Engineer: The target is a DeoR/GntR family transcriptional regulator from Gammaproteobacteria.

Target sequence: MSLTELTGNPRHDQLLMLIAERGYMNIDELANLLDVSTQTVRRDIRKLSEQGLITRHHGGAGRGFQRR

Starting nanobody, numbered sequentially along the chain: QVQLVESGGGMVQPGGSLRLSCAASGMTLEILFTSWVRRAPGKGPEWVSTIPRSSGLISYADSVKGRFTISRDNAKNTLYLQMNSLKPEDTALYYCATLELYSDVLFFHWGQGTQVTVSS

Folding the sequences together gives this model.
């Protein structure tokens, strides 16, 4: 049983395993390790988010929340 | 910091029931999606069930559909997994986990896990 069974995409299991090993990973690094484009990784993330499997923040610290 | 603490595991006979709890701190579960993930001896992680943050579509792995029920109590900031009709193959360390995207970085949060053992 895997994310592949939930989403139909075996790359989603690989993505989870890579992130889980380190605890965090950026999109560029994921694309490189999965040997796909960053747009492919972003599409994977969008699909997972639409299914409620990823929580997205609206640029919290990245928008400077910590600066405000 | 998000912190997740699982509890409620134990030993049970086949056909029995257990309810797992996942207490969250550092952020309310209402704004996080949260999943139950399990790891059987010698195997990699397996997604069990997911509850989206706004009570959207709840999903289950095929192996647990009809037997397990995920729920959330926002007042207690706690996620639950009700496990009925337990089988030996449900034996695993059970974690609650969340996956966040922040500034193009994906973060994975999980607790220490709670052991479930189903044996005759």
């Amino acid at each position: 049983m895997s994310l592949t069974e939930l989403t139909g995409n075996p790359r989603h299991d690989q993505l989870l395993m890579l992130i889980a090993e380190r605890g965090y990973m950026n999109i560029d690094e994921l694309a490189n390790l999965l040997d796909v484009s960053t747009q492919t990784v972003r599409r994977d993330i969008r699909k997972l988010s639409e299914q409620g499997l990823i929580t997205r923040h609206h640029g919290g610290a990245g928008r400077g929340f910590q600066r405000r | 910091q998000v912190q997740l603490v699982e509890s409620g595991g134990g030993m049970v006979q086949p056909g029995g029931s257990l309810r797992l709890s996942c207490a969250a701190s550092g952020m309310t579960l209402e704004i996080l999606f949260t999943s139950w993930v399990r790891r059987a001896p010698g195997k990699g992680p397996e997604w069990v069930s997911t509850i989206p943050r706004s009570s959207g579509l709840i999903s289950y792995a095929d192996s647990v559909k009809g037997r397990f029920t995920i729920s959330r109590d926002n007042a207690k900031n706690t996620l639950y997994l009700q496990m009925n009709s337990l089988k030996p193959e449900d034996t695993a360390l059970y974690y609650c986990a969340t996956l966040e995207l922040y500034s193009d970085v994906l973060f994975f949060h999980w607790g220490q896990g709670t052991q479930v053992t189903v044996s005759s």

Analyst: Every structure and binding outcome here is predicted by computation, not measured.

Engineer: The first design makes two swaps in the binder's CDR3 loop, Glu100→Ser and Leu106→Gly. What happens?

Analyst: The starting design, our reference, has no reliable placement on the target, so neither old residue has assignable contacts. Predicted affinity decreases. The variant cannot be placed either, so contacts offer no explanation, and the two swaps cannot be judged separately.

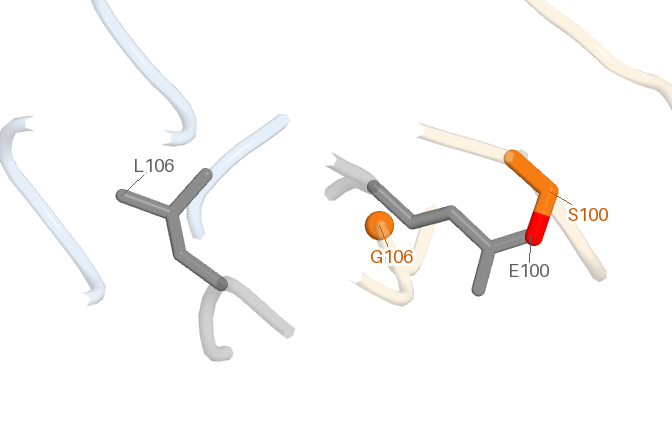
Glu100→Ser and Leu106→Gly with the old binder laid onto the new pose, old side chains gray and new ones orange; target residues, blue in close-ups, are too distant to appear here. These views use one predicted model apiece and draw its polar contacts as dashes; a bond that most other predictions lack is treated as absent in the text.

Engineer: Back on the reference, what about Asp104→Ser with Phe108→Glu, also in CDR3?

Analyst: Again the old contacts are unknown. This pair comes out behind in the prediction and is dropped. Its pose is uncertain too. Trading an aromatic ring for a charge may cost hydrophobic contact, but either swap could be responsible.

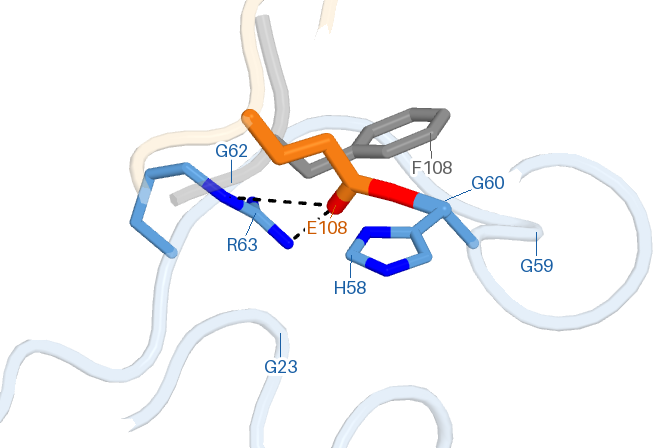
Phe108→Glu with the old binder laid onto the new pose, near target Gly23, His58 and Arg63.

Engineer: And Asp104→Asn alone, which keeps the shape but removes the charge?

Analyst: The aspartate has no defined partners yet. Predicted affinity is about the same, so the reference stays. Asn104 does get a modelled position, pairing its backbone with target Ile27 and hydrogen bonding to target Arg42. A negative charge seems dispensable here in this background.

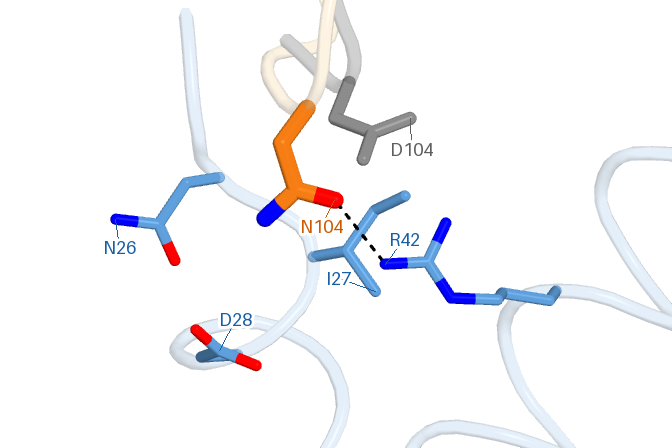
Asp104→Asn beside target Asn26, Ile27, Asp28 and Arg42.

Engineer: How does Ser35→Met in CDR1 fare?

Analyst: With the reference's pose unresolved, the serine has no contacts to report. Predicted affinity increases, and this design becomes the reference. The binder now has a defined pose, although Met35 makes no consistent contact with the target. The larger hydrophobic side chain may support the binder's own loops, but that is an inference.

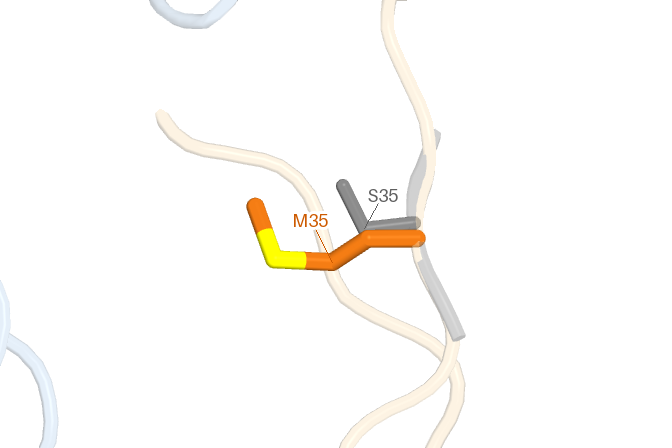
Ser35→Met, with no target residue near enough to be drawn.

Engineer: With Met35 in place, what does Leu106→Gly do on its own?

Analyst: Leu106 sits against target Ile19, Ile45 and Ile54, and its backbone hydrogen bonds to that of target Met25. With glycine, predicted affinity is far lower, and the binder no longer settles into a dependable pose. Glycine probably leaves that hydrophobic patch unfilled while also loosening the backbone that pairs with the target's strand.

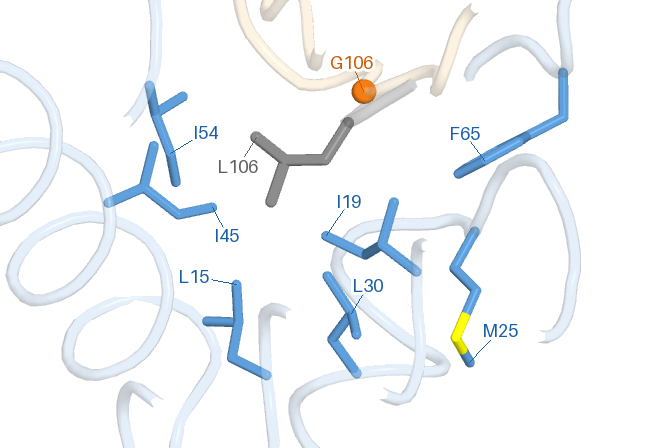
Leu106→Gly among target Ile19, Met25, Ile45 and Ile54.

Engineer: What if that side chain grows instead, with Leu106→Phe?

Analyst: Compared with leucine on those three isoleucines, phenylalanine comes out behind in the prediction. It keeps the same partners and backbone bond, and adds target Leu30. Elsewhere, binder Trp47 gains target Leu3 and binder Leu101 gains target Ile45, while binder Val105 loses target Asn26. The ring may fit only by nudging its neighbours, so extra contacts need not mean a better fit.

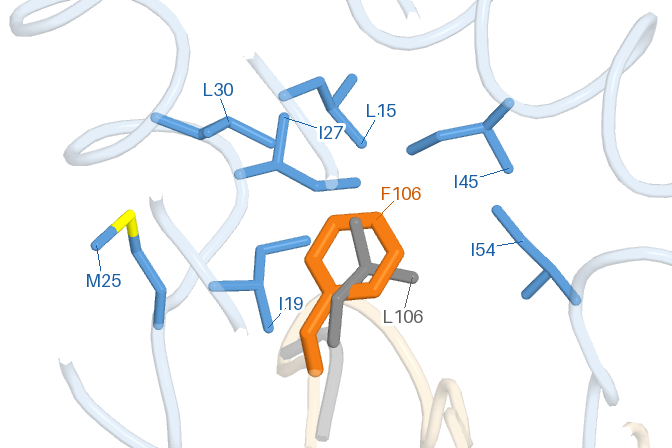
Leu106→Phe among target Ile19, Leu30, Ile45 and Ile54.

Engineer: How about adding a hydroxyl two residues along, Phe108→Tyr?

Analyst: Phe108 rests on target Ile19, Ala20 and Gly23, with a backbone hydrogen bond to that glycine. The swap is predicted to be harmful. Tyrosine retains all of these contacts, so they do not explain the result. Possibly the hydroxyl is costly to accommodate on such a nonpolar surface.

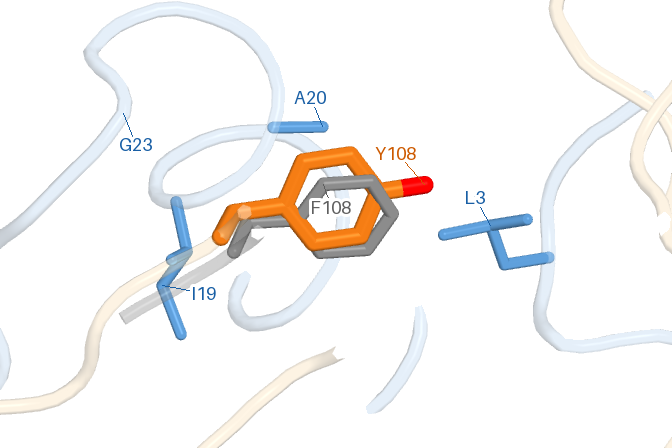
Phe108→Tyr near target Leu3, Ile19, Ala20 and Gly23.

Engineer: What comes of combining Phe33→Ile in CDR1 with Leu106→Glu?

Analyst: Phe33 lies against target Gly52 and Leu53 and makes a backbone hydrogen bond to target Thr55, while Leu106 occupies the isoleucine patch. Predicted affinity decreases sharply, and the pose becomes uncertain. Burying a carboxylate among isoleucines is the likely problem, although this design cannot separate the two swaps.

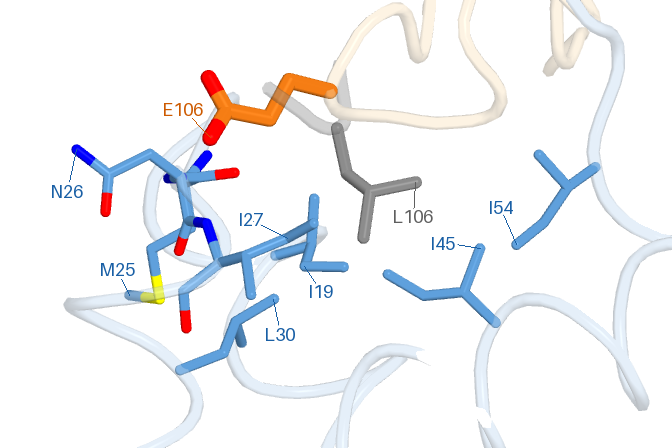
Leu106→Glu laid onto the earlier design's pose, among target Ile19, Met25, Ile45 and Ile54.

Engineer: And Phe108→Val, which stays hydrophobic?

Analyst: It replaces the ring covering target Ile19, Ala20 and Gly23. Predicted affinity is lower, and no trustworthy placement remains. Valine's short, branched side chain probably cannot span that surface, so hydrophobic character alone seems insufficient.

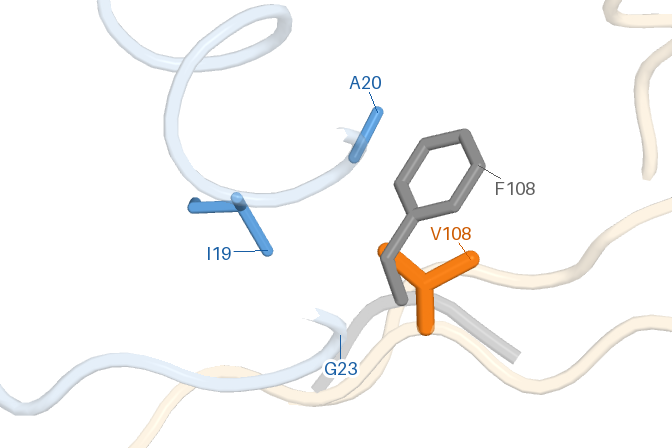
Phe108→Val beside target Ile19, Ala20 and Gly23.

Engineer: What does Phe33→Gly do?

Analyst: It removes the ring that touches target Gly52 and Leu53. This design comes out ahead in the prediction and becomes the reference. Gly33 keeps the backbone bond to target Thr55. Binder Trp47 now reaches target Ser2 and Leu3, and binder Phe108 reaches target Leu16. The bulky ring may have been keeping the rest of the binder from seating closely.

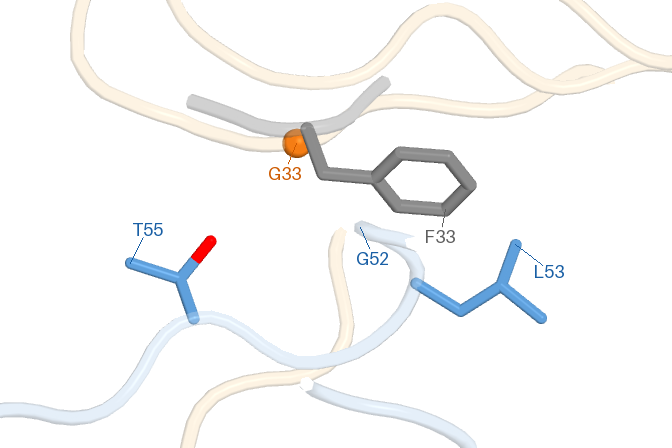
Phe33→Gly beside target Gly52, Leu53 and Thr55.

Engineer: Carrying Met35 and Gly33, what about Tyr102→Gln in CDR3?

Analyst: Tyr102 leans on target His57. Predicted affinity decreases with glutamine, which touches target Gly62 instead. Binder Glu100 and His109 pick up target Phe65, but in the binder's framework Pro45 loses target Met17, and Trp47 loses target Ser2 and Leu3. A ring against the histidine may help hold the whole binder in position.

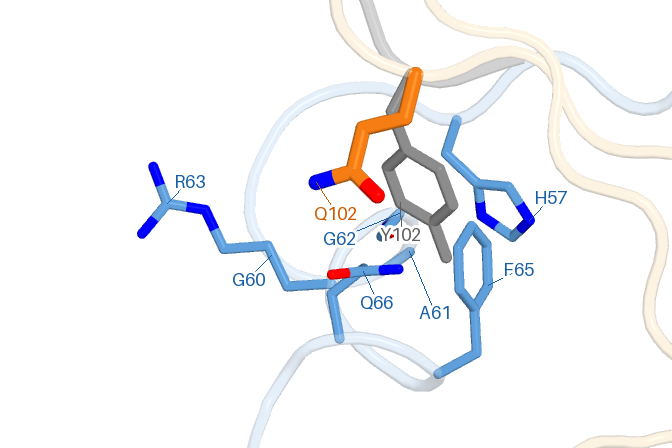
Tyr102→Gln near target His57, Gly62 and Phe65.

Engineer: And a smaller polar residue there, Tyr102→Ser?

Analyst: The same contact with target His57 is at stake, and this swap is also predicted to be harmful. Serine only grazes the histidine, while binder Phe108 gains packing against target Gly23 and loses target Leu16. A hydroxyl on a short side chain apparently cannot stand in for the ring.

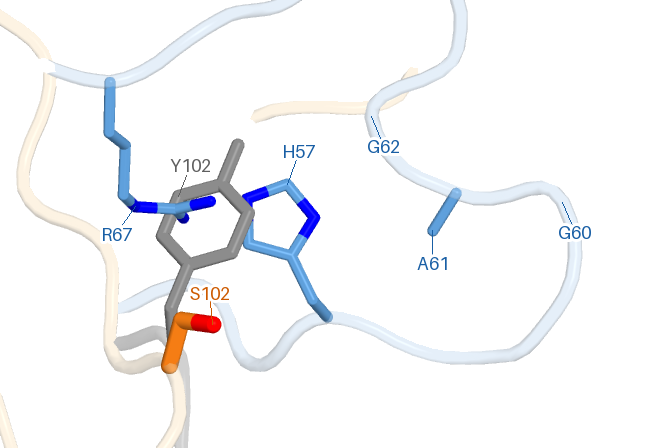
Tyr102→Ser near target His57, Gly60, Ala61 and Gly62.

Engineer: What about Tyr102→Phe?

Analyst: This takes only the hydroxyl from the side chain on target His57. It is predicted to be harmless, with no clear gain, so the reference keeps tyrosine. Phenylalanine still lies against the histidine. Together with the glutamine and serine designs, this suggests that the aromatic ring is the useful part.

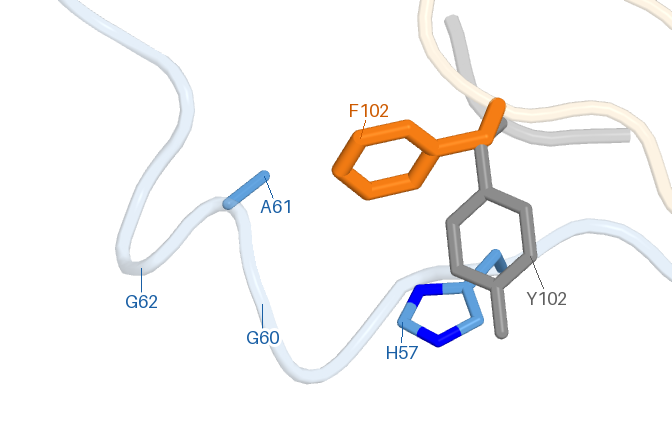
Tyr102→Phe near target His57, Gly60, Ala61 and Gly62.

Engineer: In the binder's CDR1, how does Met27→Ser compare?

Analyst: That methionine has no persistent contact with the target. Predicted affinity is lower with serine. It makes no lasting contact either, yet the pose shifts, separating binder Trp47 from target Ser2 and binder Phe108 from target Leu16. The effect looks indirect, perhaps because methionine helps maintain the shape of CDR1.

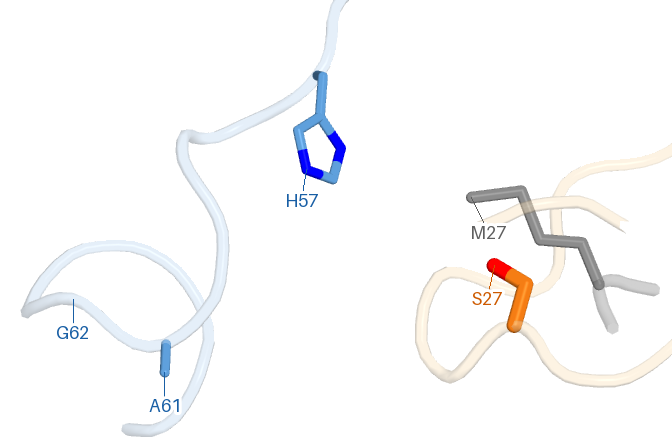
Binder Met27→Ser, shown with target His57, Ala61 and Gly62.

Engineer: What happens with Leu32→Ile in CDR1 plus Glu100→Arg in CDR3?

Analyst: Leu32 just brushes target Thr55 and His57, while Glu100 lies against that histidine and hydrogen bonds to it. The pair is predicted to be helpful, and both swaps enter the reference. Ile32 lightly touches target Thr55, Arg100 stays against the histidine without the hydrogen bond, and binder Pro45 gains target Ala20. That hydrogen bond seems expendable, but the contacts do not clearly explain the gain, and neither swap can take the credit alone.

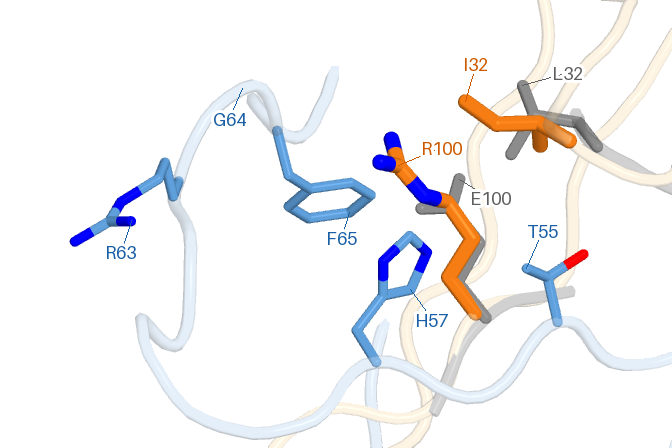
Leu32→Ile and Glu100→Arg near target Thr55, His57, Arg63 and Phe65.

Engineer: From that reference, what about Ile31→Glu in CDR1?

Analyst: Ile31 makes only glancing contact with target Thr55. The design comes out far behind in the prediction. Glu31 is similarly peripheral, but binder Gly33 and Trp47 lose their backbone bonds to target Thr55 and Ser2, and binder Met35 loses a contact it has by now made with target Leu53. Binder Ile32, Trp47 and Pro52 gain target Thr55, Leu16 and Gly52, respectively, evidently without compensating. A charge here may rearrange CDR1 and unsettle the nearby interface.

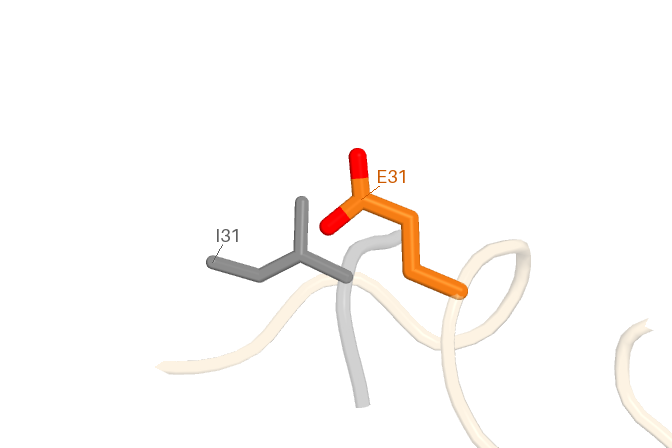
Ile31→Glu, with no target residue near enough to be drawn.

Engineer: How does Leu106→Asp fare?

Analyst: Leucine still sits on target Ile19, Ile45 and Ile54, with its backbone paired to target Met25. Predicted affinity decreases steeply, and the binder cannot be placed with confidence. Aspartate is short and charged, a poor match for a hydrophobic patch. Across the variants here, both leucine's size and its nonpolar character appear to matter.

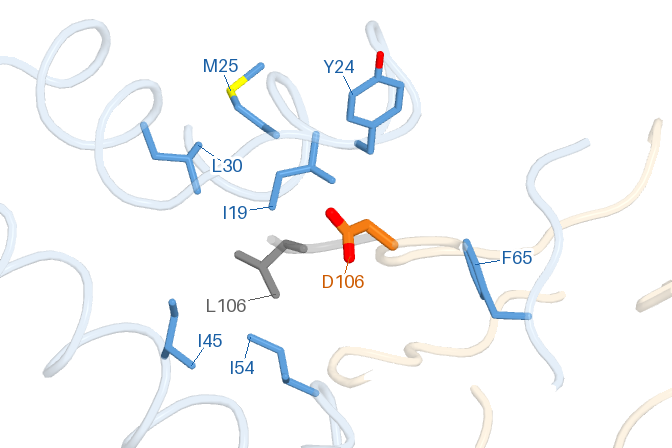
Leu106→Asp laid onto the earlier design's pose, among target Ile19, Met25, Ile45 and Ile54.

Engineer: And Phe108→Tyr again, on the present reference?

Analyst: Phe108 now covers target Leu16 as well as Ile19, Ala20 and Gly23, keeping its backbone bond to the glycine. This time predicted affinity is far lower. The binder adopts a different pose, with Tyr108 against target Leu3. A more enclosed site may leave less room for the hydroxyl, which would explain why the same swap costs more in this background.

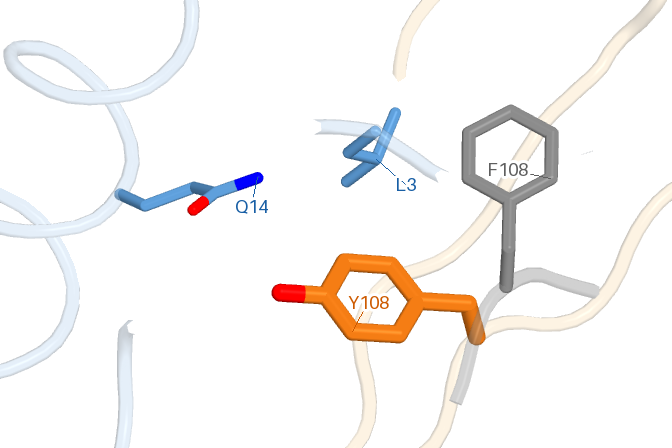
Phe108→Tyr with the old binder laid onto the new pose, near target Leu3 and Gln14.

Engineer: Which design is best overall?

Analyst: The one carrying Leu32→Ile, Phe33→Gly, Ser35→Met and Glu100→Arg. Its predicted affinity is far higher than the starting design's, and its interface is modelled with confidence.

Its sequence is: QVQLVESGGGMVQPGGSLRLSCAASGMTLEIIGTMWVRRAPGKGPEWVSTIPRSSGLISYADSVKGRFTISRDNAKNTLYLQMNSLKPEDTALYYCATLRLYSDVLFFHWGQGTQVTVSS

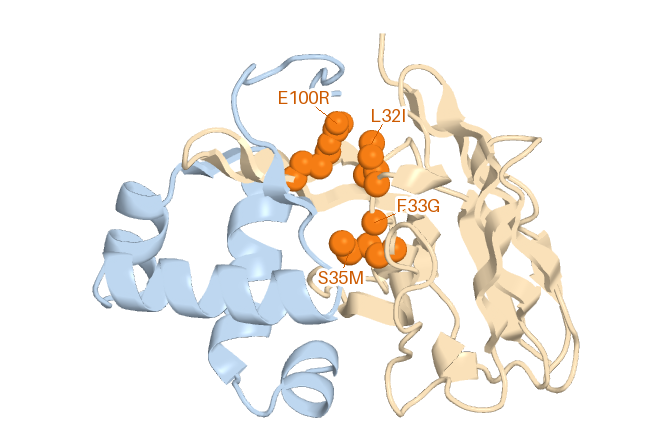
The whole final complex, with the target pale blue, the binder pale orange and side chains that differ from the start as orange spheres.

Engineer: So what does this target want from a binder?

Analyst: The predictions favor a CDR3 that pairs with the target's backbone and covers its hydrophobic surface. Binder Leu99 and Leu101 make backbone hydrogen bonds along target Thr55 to His57, while binder Asp104, Leu106 and Phe108 pair with target Ile27, Met25 and Gly23, respectively.

Among the binder's side chains, they favor leucine at 106 for the isoleucine patch, phenylalanine at 108 against target Leu16, Ile19 and Ala20, and either tyrosine or phenylalanine at 102 against target His57. Binder Asp104 forms a salt bridge with target Arg42, although asparagine does about as well in the starting background. The framework extends the interface, with Trp47 on target Leu3, Leu6 and Leu53, Pro45 on target Met17 and Ala20, and Arg39 in a salt bridge with target Glu21.

In CDR1, the predictions favor glycine over phenylalanine at 33, methionine at 27 and 35, and isoleucine at 31. Binder Ile32 and Arg100 are supported only as a pair. The changes to avoid are glycine, a negative charge or an aromatic ring at 106, tyrosine or valine at 108, loss of the ring at 102, and serine at 27 or glutamate at 31, even though those two positions have little direct contact with the target.